# Side-chain replacements in an antibody Fv against a DUF2635 domain-containing protein

The surface covered by the binder consisted mostly of loops, with a short stretch of helix alongside, and mixed aromatic and aliphatic side chains with charged ones. It belonged to a DUF2635 domain-containing protein from Gammaproteobacteria, and the binder was an antibody Fv. All structures and binding outcomes here were computed, and none was measured experimentally.

Target sequence: IGASMTQAVTVRPVQGRLILMPERDFQPVPAEGVLVERNAFYARAIKQGDLEVVPDAPAATPVPAV

Starting binder: VH: QVQLQESGPGLVKPSETLSLTCTVSGGSSPISDETWGWIRQPPGKGLEWIGSILGAEITFYNPSLKSRVTISVDTSKNQFSLKMNSMTAADTAVYYCARIEVITLEDPSSDDVFYFDYWGQGTLVTVSS VL: QSALTQPPSVSGAPGQRVAISCTGSSADGGPLHGFHWYQQLPRTAPKLLIYGNTERASGVPDRFSGSQSGTSASLVITGLQPEDEADYFCQSLRVGPSGFVFGTGTKVTVL

Backbone model:
Amino acid sequence: IGASMTQAVTVRPVQGRLILMPERDFQPVPAEGVLVERNAFYARAIKQGDLEVVPDAPAATPVPAV
Amino acid sequence: QVQLQESGPGLVKPSETLSLTCTVSGGSSPISDETWGWIRQPPGKGLEWIGSILGAEITFYNPSLKSRVTISVDTSKNQFSLKMNSMTAADTAVYYCARIEVITLEDPSSDDVFYFDYWGQGTLVTVSS
Amino acid sequence: QSALTQPPSVSGAPGQRVAISCTGSSADGGPLHGFHWYQQLPRTAPKLLIYGNTERASGVPDRFSGSQSGTSASLVITGLQPEDEADYFCQSLRVGPSGFVFGTGTKVTVL
């Protein structure tokens, strides 16, 4: 429903933290960042300081092939 | 604190669909902010993860069951549900709902770990003619 | 796919030490991240005992301890008590599509 541009955000791990993406087969968030939907999981990780938002970034590099 | 309770039929006929509901109470967070899972245990046997749902939207399932399983959330009722098609005698088990917690370990590394911190009491589902 | 391997049973007298191993096969795909342990008393639901390899859940006595090395984990119970008689399951997450995996379970008997 009515998803807006504000629902997607580019995130990267804080200080080399290993944060797994459940929707992407539990692959780690890459150090350079990745575009994700700002759902409760990623919002929690940002709030806890495990991920940081990369501001004003152009479209992030797609998740690498497994 | 968080309390989970399974509800649904205790008897299912072969080839039919199991439908279970887990009612969540006592939590301080909306059900859509958490990760929830279903686990089963055949009588006298071990635990098997069935599947999970994150943020009411993202589902992920045990690959061996994925073709027959659907998990969904009803935020208005503080419930999440399991549907499992094509039941057979091998599916007879106690079915548990649970909350999945995620934390970042500080030692030995800064890794995410996922575990089941609150469990329902379980409900026996028997698949029999 | 494959469950984590645990011994089917261990036993000890009250006051003794027992250890339960939990081992994953590298042949089953990606690495395992984090080991957790659950105690299941007779006719009850599992209850979180140890999370994050070594951390005790709230209310768990310090005679329970967990450790991890490589693809293996261990739960140790010292000062074994009659109420510790239960089934114990380890659990991990396998990176990749397999997801959550539980151990085969260990029955602890107090003699």

Residues were numbered sequentially along each chain, without an antibody numbering scheme. Each round was compared with the parent sequence, meaning the best design up to that point.

## Heavy-chain loops beside the target helix

In round 1, heavy-chain V102I probably left the binder holding the target just as tightly, according to the prediction. Valine and isoleucine at this CDR-H3 position both rested against target Phe41. The extra methyl group found no new partner, and valine was retained.

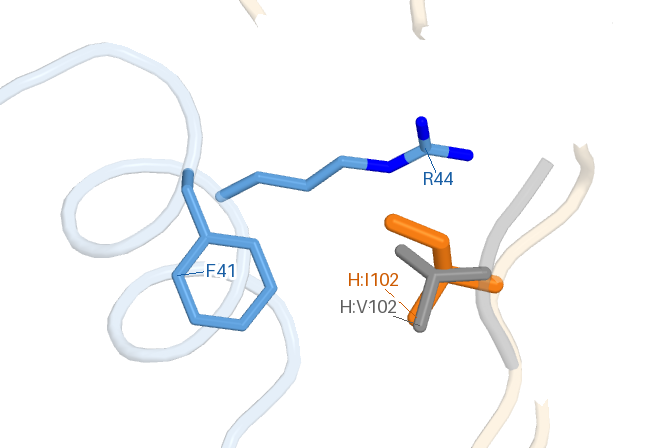
Heavy-chain V102I beside target Phe41 and Arg44, with the old side chain in gray, the new one in orange and target residues in blue. Dashes in these pictures mark polar contacts in a single prediction; the discussion ignores those that don't recur across predictions.

Once heavy-chain S32V was introduced in round 2, the predicted interaction persisted essentially unaltered. The CDR-H1 serine had only grazed target Ala40, and the valine could not be placed reliably. The parent sequence stayed as it was.

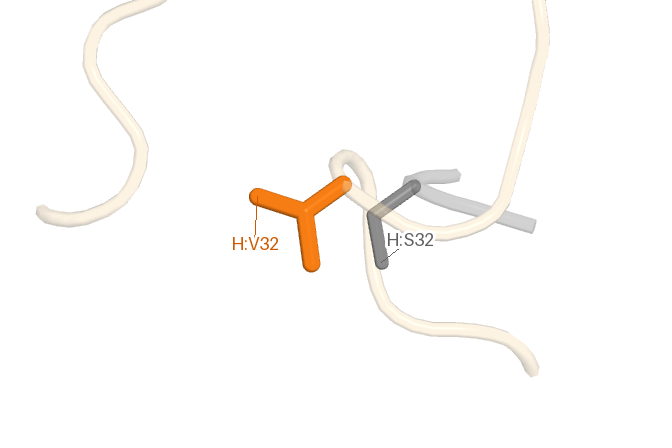
Heavy-chain S32V, with no target residue near enough to be drawn.

## The patch around target Pro22 and Phe26

Round 3 flagged heavy-chain F114T for a possible loss of predicted affinity. This CDR-H3 phenylalanine had lain against target Leu20, Pro22, Phe26 and Phe41, linking loop and helix. The variant's structure was uncertain, but a small, polar threonine seemed unlikely to cover so broad a hydrophobic patch. It was not kept.

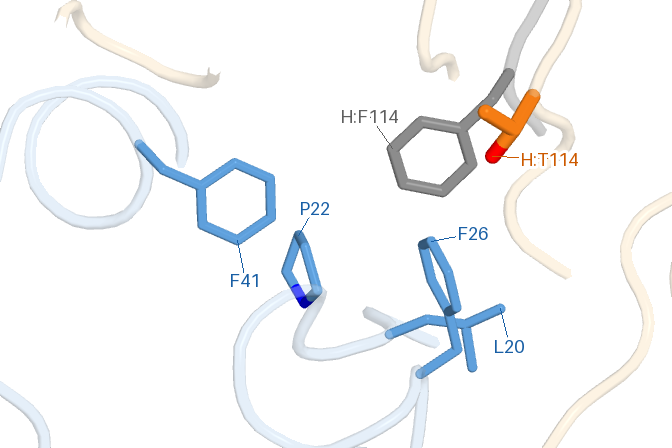
Heavy-chain F114T with target Leu20, Pro22, Phe26 and Phe41.

Under heavy-chain F60I/light-chain L93M, in round 4, interaction with the target was predicted to be disfavoured. Heavy-chain Phe60 in CDR-H2 had contacted target Pro22 and Phe26, and light-chain Leu93 in CDR-L3 had met the same Phe26 ring. Packing around that ring may have suffered, but the variant gave no dependable structure and this round could not separate the replacements. Both were dropped.

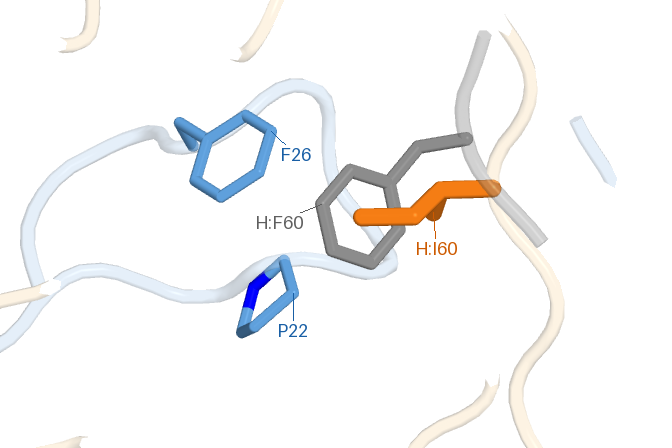
Heavy-chain F60I with target Pro22 and Phe26.

## CDR-H3 and CDR-L3 along the target loop

In round 5, heavy-chain V102D/S110Y probably left modelled binding about as tight as before. Heavy-chain Asp102 stayed against target Phe41 and formed a salt bridge with target Arg44, which also gained a hydrogen bond from the backbone of heavy-chain Asp33. Heavy-chain Tyr110, like the serine, leaned on target Arg17 and shared a main-chain hydrogen bond with target Leu18. The cost of placing a charge beside an aromatic ring may have offset the new bonds. Neither replacement was carried forward.

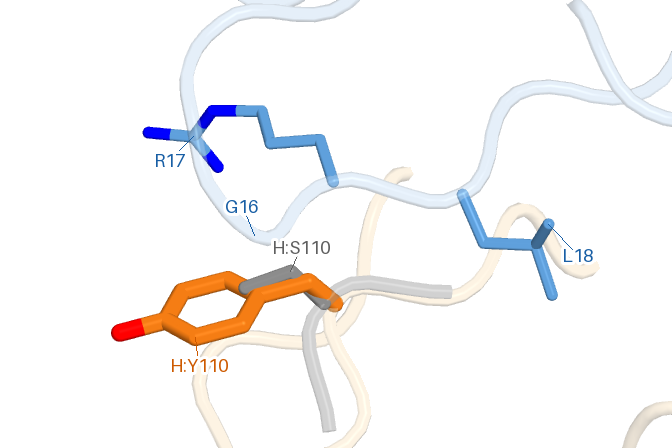
Heavy-chain S110Y with target Gly16, Arg17 and Leu18.

With light-chain V95T introduced in round 6, the computed interaction remained much the same. The CDR-L3 valine had brushed target Asp25, Phe26 and Gln27. The similarly shaped threonine did likewise and also skimmed target Leu20, while light-chain His33 lost contact with target Leu18. Such glancing contacts apparently made little demand on polarity, and valine stayed.

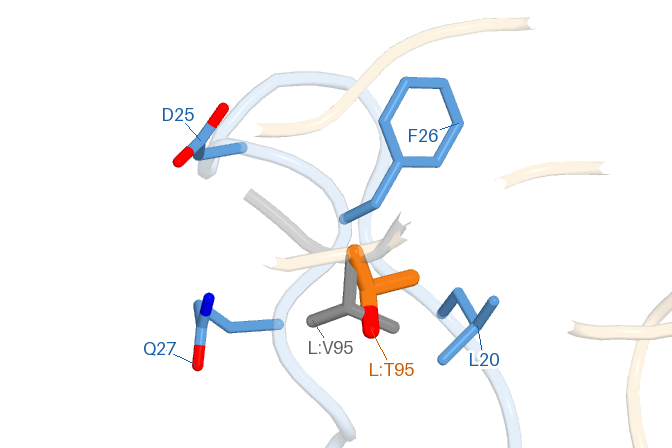
Light-chain V95T with target Leu20, Asp25, Phe26 and Gln27.

## Positions near target Arg44 and Arg17

Round 7 flagged heavy-chain T35D for a large predicted gain in affinity. The CDR-H1 threonine had lacked a consistent partner, whereas aspartate formed a salt bridge with target Arg44. The heavy-chain Asp33 backbone also bonded to that arginine, and heavy-chain Ile58 reached target Pro22 and Phe41. In exchange, heavy-chain Phe60 left target Pro22, light-chain His33 left target Leu18, and light-chain Gly96 lost its main-chain bond to target Asp25.

A bridge to the same arginine had brought no net benefit in round 5, so placement seemed to matter: here the charge was added without giving up a hydrophobic side chain. T35D entered the parent sequence.

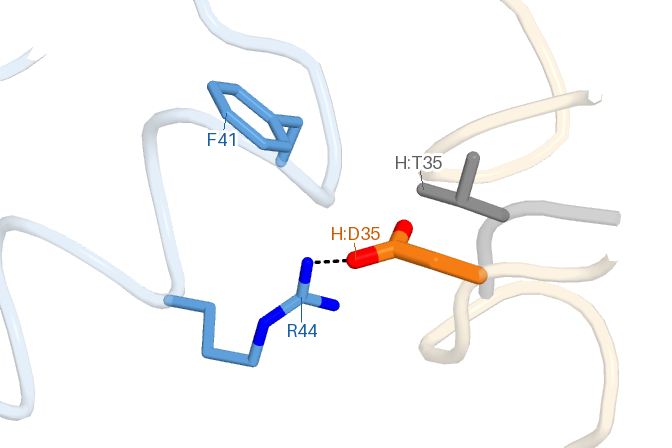
Heavy-chain T35D with target Phe41 and Arg44.

Under heavy-chain S110G, in round 8, the interaction was predicted to be largely unaffected. In the new parent sequence the serine made only marginal contact with target Leu18, while glycine formed a main-chain hydrogen bond to it. Serine and tyrosine had made that bond earlier, suggesting that the side chain mattered little here. Serine was retained.

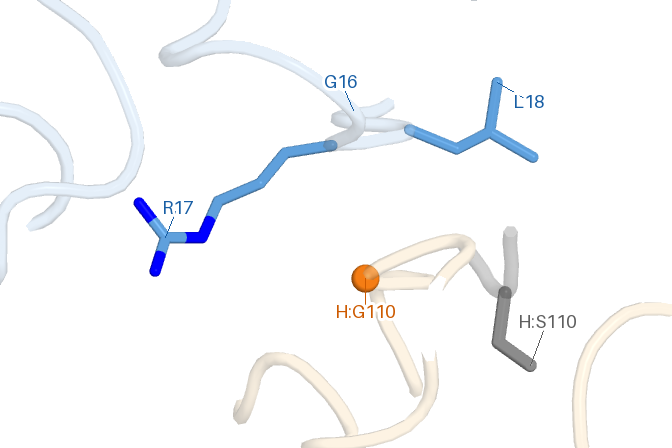
Heavy-chain S110G with target Gly16, Arg17 and Leu18, the old binder superimposed on the new pose.

In round 9, heavy-chain D33I probably left the binder's predicted grip as tight as before. Isoleucine preserved the hydrogen bond to target Arg44, which came from the backbone, and added contact with target Ala40. Elsewhere, contacts with target Arg17, Leu18 and the Asp25 backbone returned, while light-chain Ser98 parted from target Asp25 and Phe26. The acidic side chain at heavy-chain position 33 thus appeared dispensable, but the replacement was not adopted.

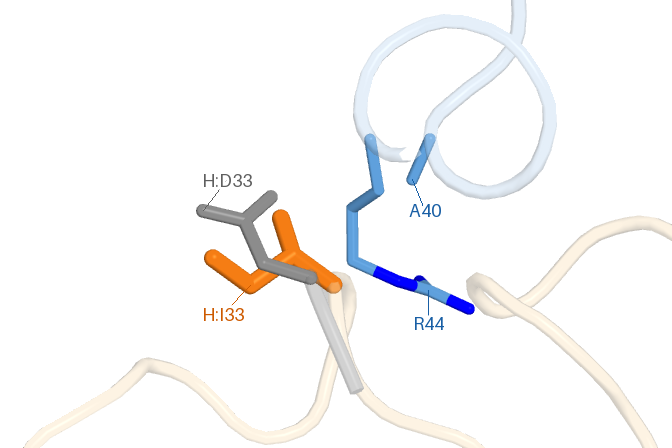
Heavy-chain D33I with target Ala40 and Arg44.

## CDR-H2 and its neighbours

Once heavy-chain F60Y/T104D was introduced in round 10, the modelled interaction weakened. Heavy-chain Tyr60 kept its contact with target Phe26 and added packing and a hydrogen bond with target Asp25. In CDR-H3, heavy-chain Thr104 had hydrogen-bonded to target Asp50. Aspartate instead bridged to target Arg17 and set a negative charge near target Asp50. Heavy-chain Asp112 also came close to that carboxylate and lost its bond to the target Leu20 backbone. Crowding of like charges was a plausible cause, although neither replacement was tested alone. Both were discarded.

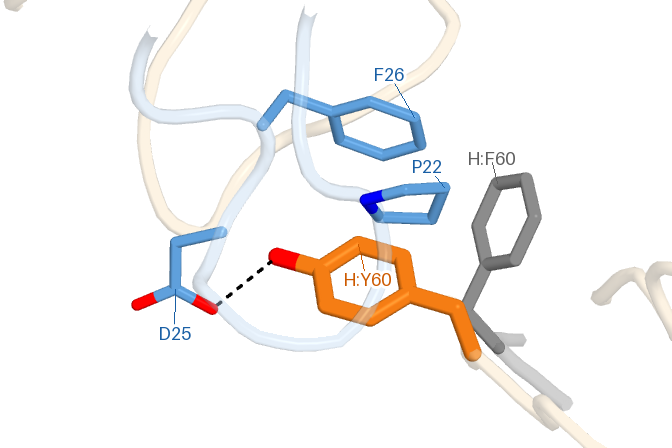
Heavy-chain F60Y with target Pro22, Asp25 and Phe26.

Round 11 flagged heavy-chain L54F for a possible gain in computed affinity. The CDR-H2 leucine had touched target Pro22 and Phe41, and phenylalanine kept both while extending to target Phe26. The larger ring presumably filled this hydrophobic patch more completely. Light-chain Ser98 lost its contacts with target Asp25 and Phe26, but heavy-chain Phe60, heavy-chain Ser110 and light-chain His33 picked up target Asp25, Arg17 and Leu18, respectively. L54F joined T35D in the parent sequence.

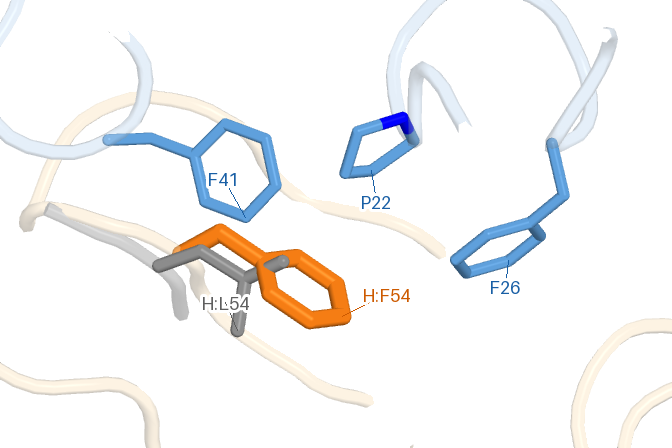
Heavy-chain L54F with target Pro22, Phe26 and Phe41.

## Side chains surrounding target Phe26 and Phe41

Under light-chain L93M alone, in round 12, binding was predicted to be disfavoured. Leucine and methionine both lay against target Phe26, so the contacts did not explain the difference. The result suggested that L93M could have contributed to the loss in round 4, although the parent sequence had since changed. Leucine was kept.

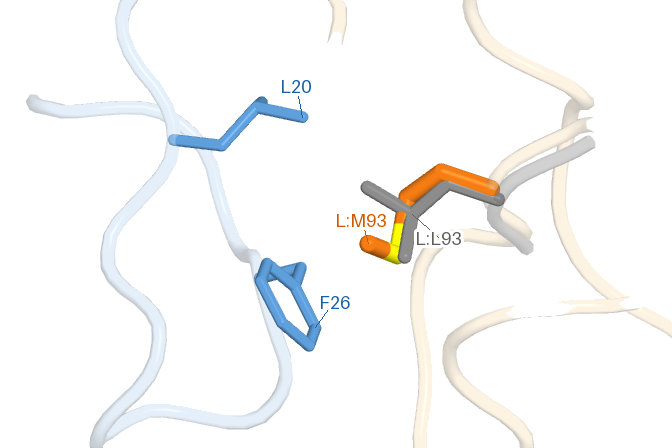
Light-chain L93M with target Leu20 and Phe26.

In round 13, heavy-chain I58V/light-chain L93I probably left the binder attached far less tightly, as modelled. The shorter valine in CDR-H2 still met target Pro22 and Glu23 but no longer reached target Phe41. Light-chain Ile93 remained on target Phe26, though its branching differs from leucine's. The lost contact, the altered shape or both could have been responsible, and the pair was rejected.

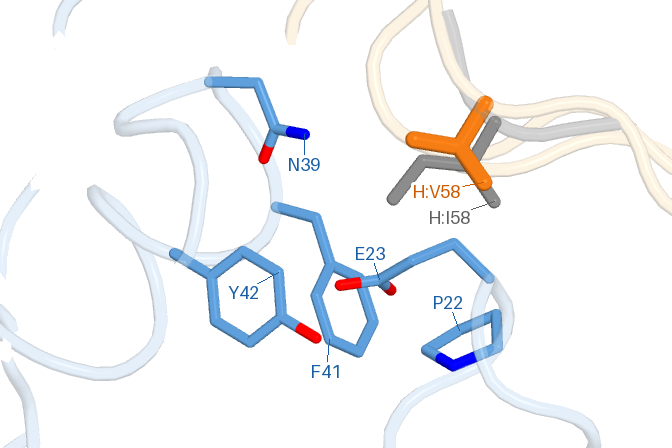
Heavy-chain I58V with target Pro22, Glu23, Asn39, Phe41 and Tyr42.

Once light-chain L93F/F100Y was introduced in round 14, the predicted interaction weakened sharply. Light-chain Phe93 touched target Leu20 as well as Phe26, while light-chain Tyr100, also in CDR-L3, lost the phenylalanine's faint contact with target Phe26. Heavy-chain Phe60 left target Asp25, heavy-chain Phe114 left target Phe41, and heavy-chain Asp112 lost its bond to the target Leu20 backbone. Added bulk in the light chain may have disturbed the seating of the heavy chain. Neither replacement was retained.

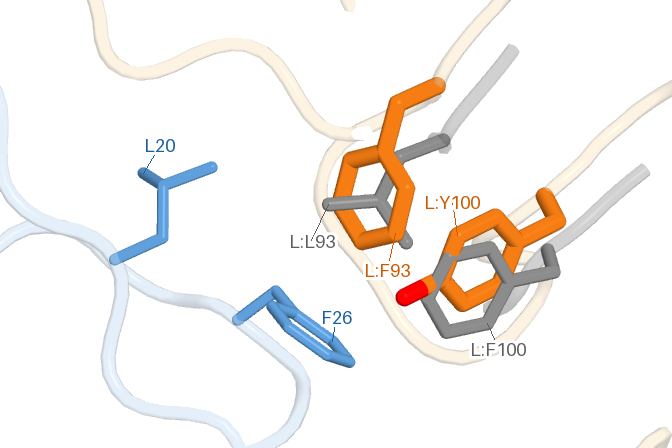
Light-chain L93F/F100Y with target Leu20 and Phe26.

Round 15 flagged heavy-chain F54M for a possible drop in predicted affinity. Like the earlier leucine, methionine contacted target Pro22 and Phe41 but missed Phe26. Heavy-chain Phe60 also shifted from target Asp25 to Pro22, and light-chain Val95 lost target Gln27. This supported the inference that the ring's reach to target Phe26 mattered, and phenylalanine stayed.

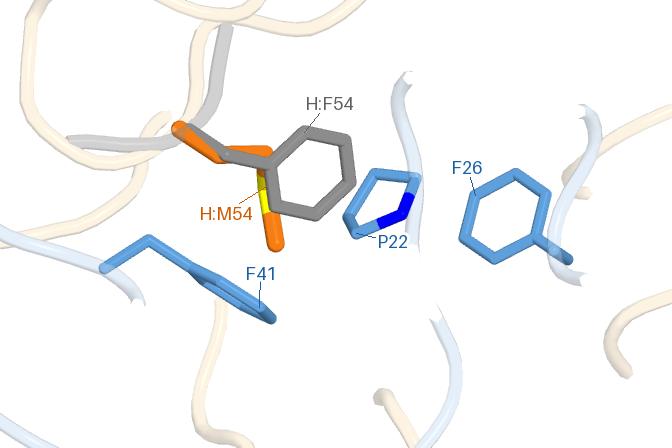
Heavy-chain F54M with target Pro22, Phe26 and Phe41.

Under heavy-chain F114L, in round 16, the computed interaction was strongly disfavoured. Phenylalanine had pressed against target Leu20, Phe26 and Phe41, whereas leucine merely grazed Phe26. Heavy-chain Asp112 gained contact with target Leu18, and heavy-chain Glu57 came near the like-charged target Glu37. Together with F114T, this suggested that the position needed the breadth of a ring as well as hydrophobicity. The parent sequence was unchanged.

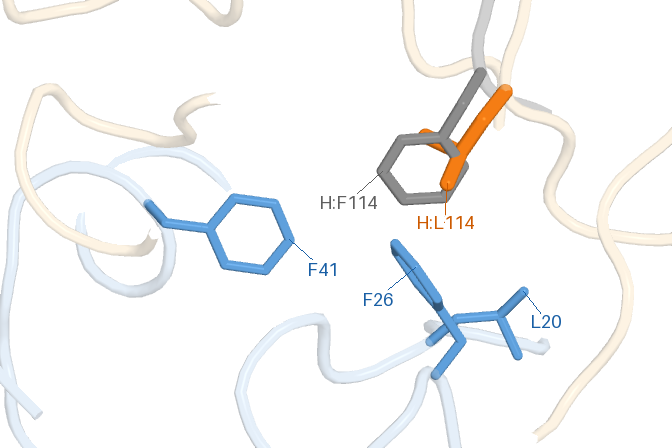
Heavy-chain F114L with target Leu20, Phe26 and Phe41.

## Main-chain pairing with the target loop

In round 17, light-chain G96E probably left predicted binding less tight. The CDR-L3 glycine had shared a main-chain hydrogen bond with target Asp25, which glutamate exchanged for a bond to target Gln27. Light-chain Ser98 gained hydrogen bonds and packing with target Asp25, while heavy-chain Phe60 lost that residue and light-chain Val95 lost target Gln27. The loop may have needed glycine's flexibility, or tolerated an acid poorly so near target Asp25. Glycine was retained.

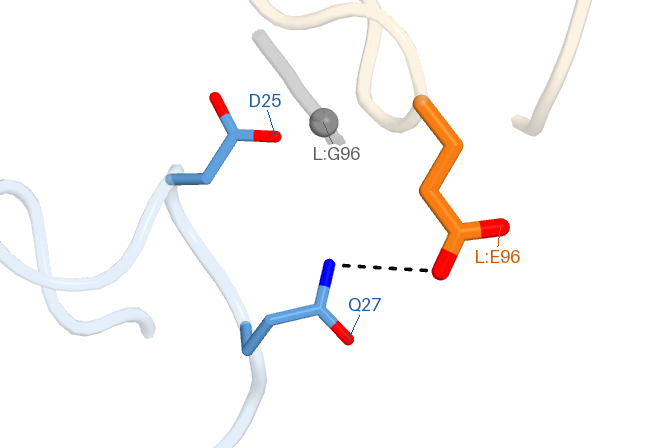
Light-chain G96E with target Asp25 and Gln27.

Once heavy-chain S110G/D112Q was introduced in round 18, the predicted interaction strengthened greatly. Heavy-chain Gln112 preserved the aspartate's main-chain bond with target Leu18, its packing against target Ile19 and its bond to the target Leu20 backbone, but removed the negative charge beside target Asp50. Heavy-chain Gly110 kept its own bond with target Leu18 and gave up contact with target Arg17. Light-chain Val95 gained target Leu20, and heavy-chain Asp111 lost target Leu18.

Because S110G alone had made little difference in round 8, albeit in an earlier parent sequence, relief of charge repulsion by D112Q was the likelier explanation. Both replacements were kept.

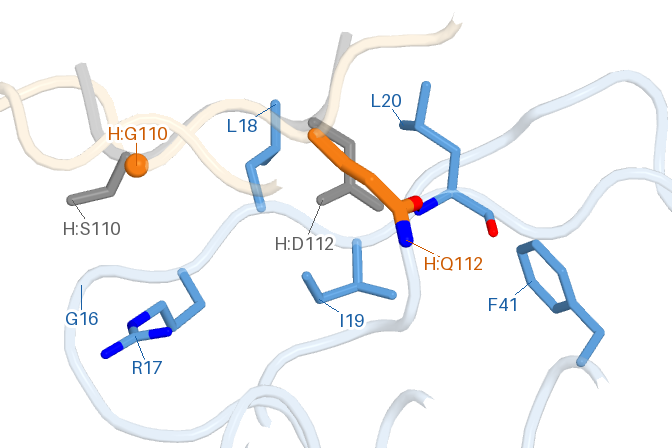
Heavy-chain S110G/D112Q with target Gly16, Arg17, Leu18, Ile19, Leu20 and Phe41.

## The whole interface

The best design overall carried heavy-chain T35D/L54F/S110G/D112Q and an unchanged light chain. It was predicted to bind far better than the starting binder, and its interface was modelled with confidence.

Final binder: VH: QVQLQESGPGLVKPSETLSLTCTVSGGSSPISDEDWGWIRQPPGKGLEWIGSIFGAEITFYNPSLKSRVTISVDTSKNQFSLKMNSMTAADTAVYYCARIEVITLEDPSGDQVFYFDYWGQGTLVTVSS VL: QSALTQPPSVSGAPGQRVAISCTGSSADGGPLHGFHWYQQLPRTAPKLLIYGNTERASGVPDRFSGSQSGTSASLVITGLQPEDEADYFCQSLRVGPSGFVFGTGTKVTVL

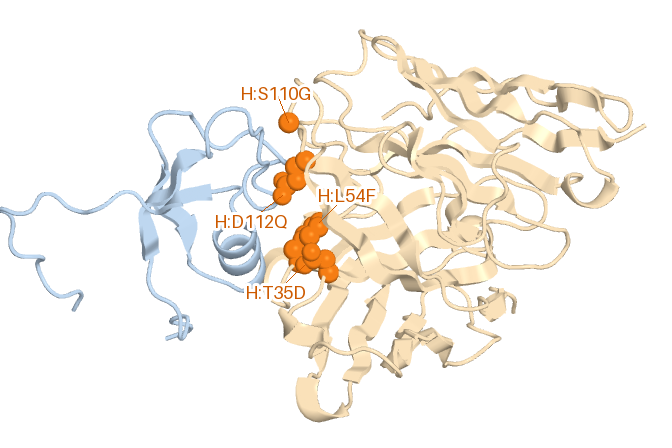
The final complex, with the target in pale blue, the binder in pale orange and the side chains that differ from the start as orange spheres.

The predictions favoured aromatic coverage of the patch formed by target Leu20, Pro22, Phe26 and Phe41, with phenylalanine at heavy-chain positions 54 and 114. Leucine was preferred at light-chain position 93, where every variant tried fared worse. Heavy-chain Ile58 and Phe60 also appeared worth preserving, though they were changed only in pairs.

Around that patch, the predictions favoured aspartate at heavy-chain position 35 facing target Arg44, and neutral polar residues, heavy-chain Thr104 and Gln112, near target Asp50. Main-chain hydrogen bonds tied heavy-chain positions 110 and 112 to target Leu18, and light-chain Gly96 to target Asp25. Heavy-chain positions 32, 33, 102 and 110 and light-chain position 95 tolerated the replacements tried. On the same computed evidence, the changes to avoid were non-aromatic residues at heavy-chain positions 54 and 114, altered shape or bulk around light-chain Leu93, glutamate in place of light-chain Gly96, and negative charge beside target Asp50.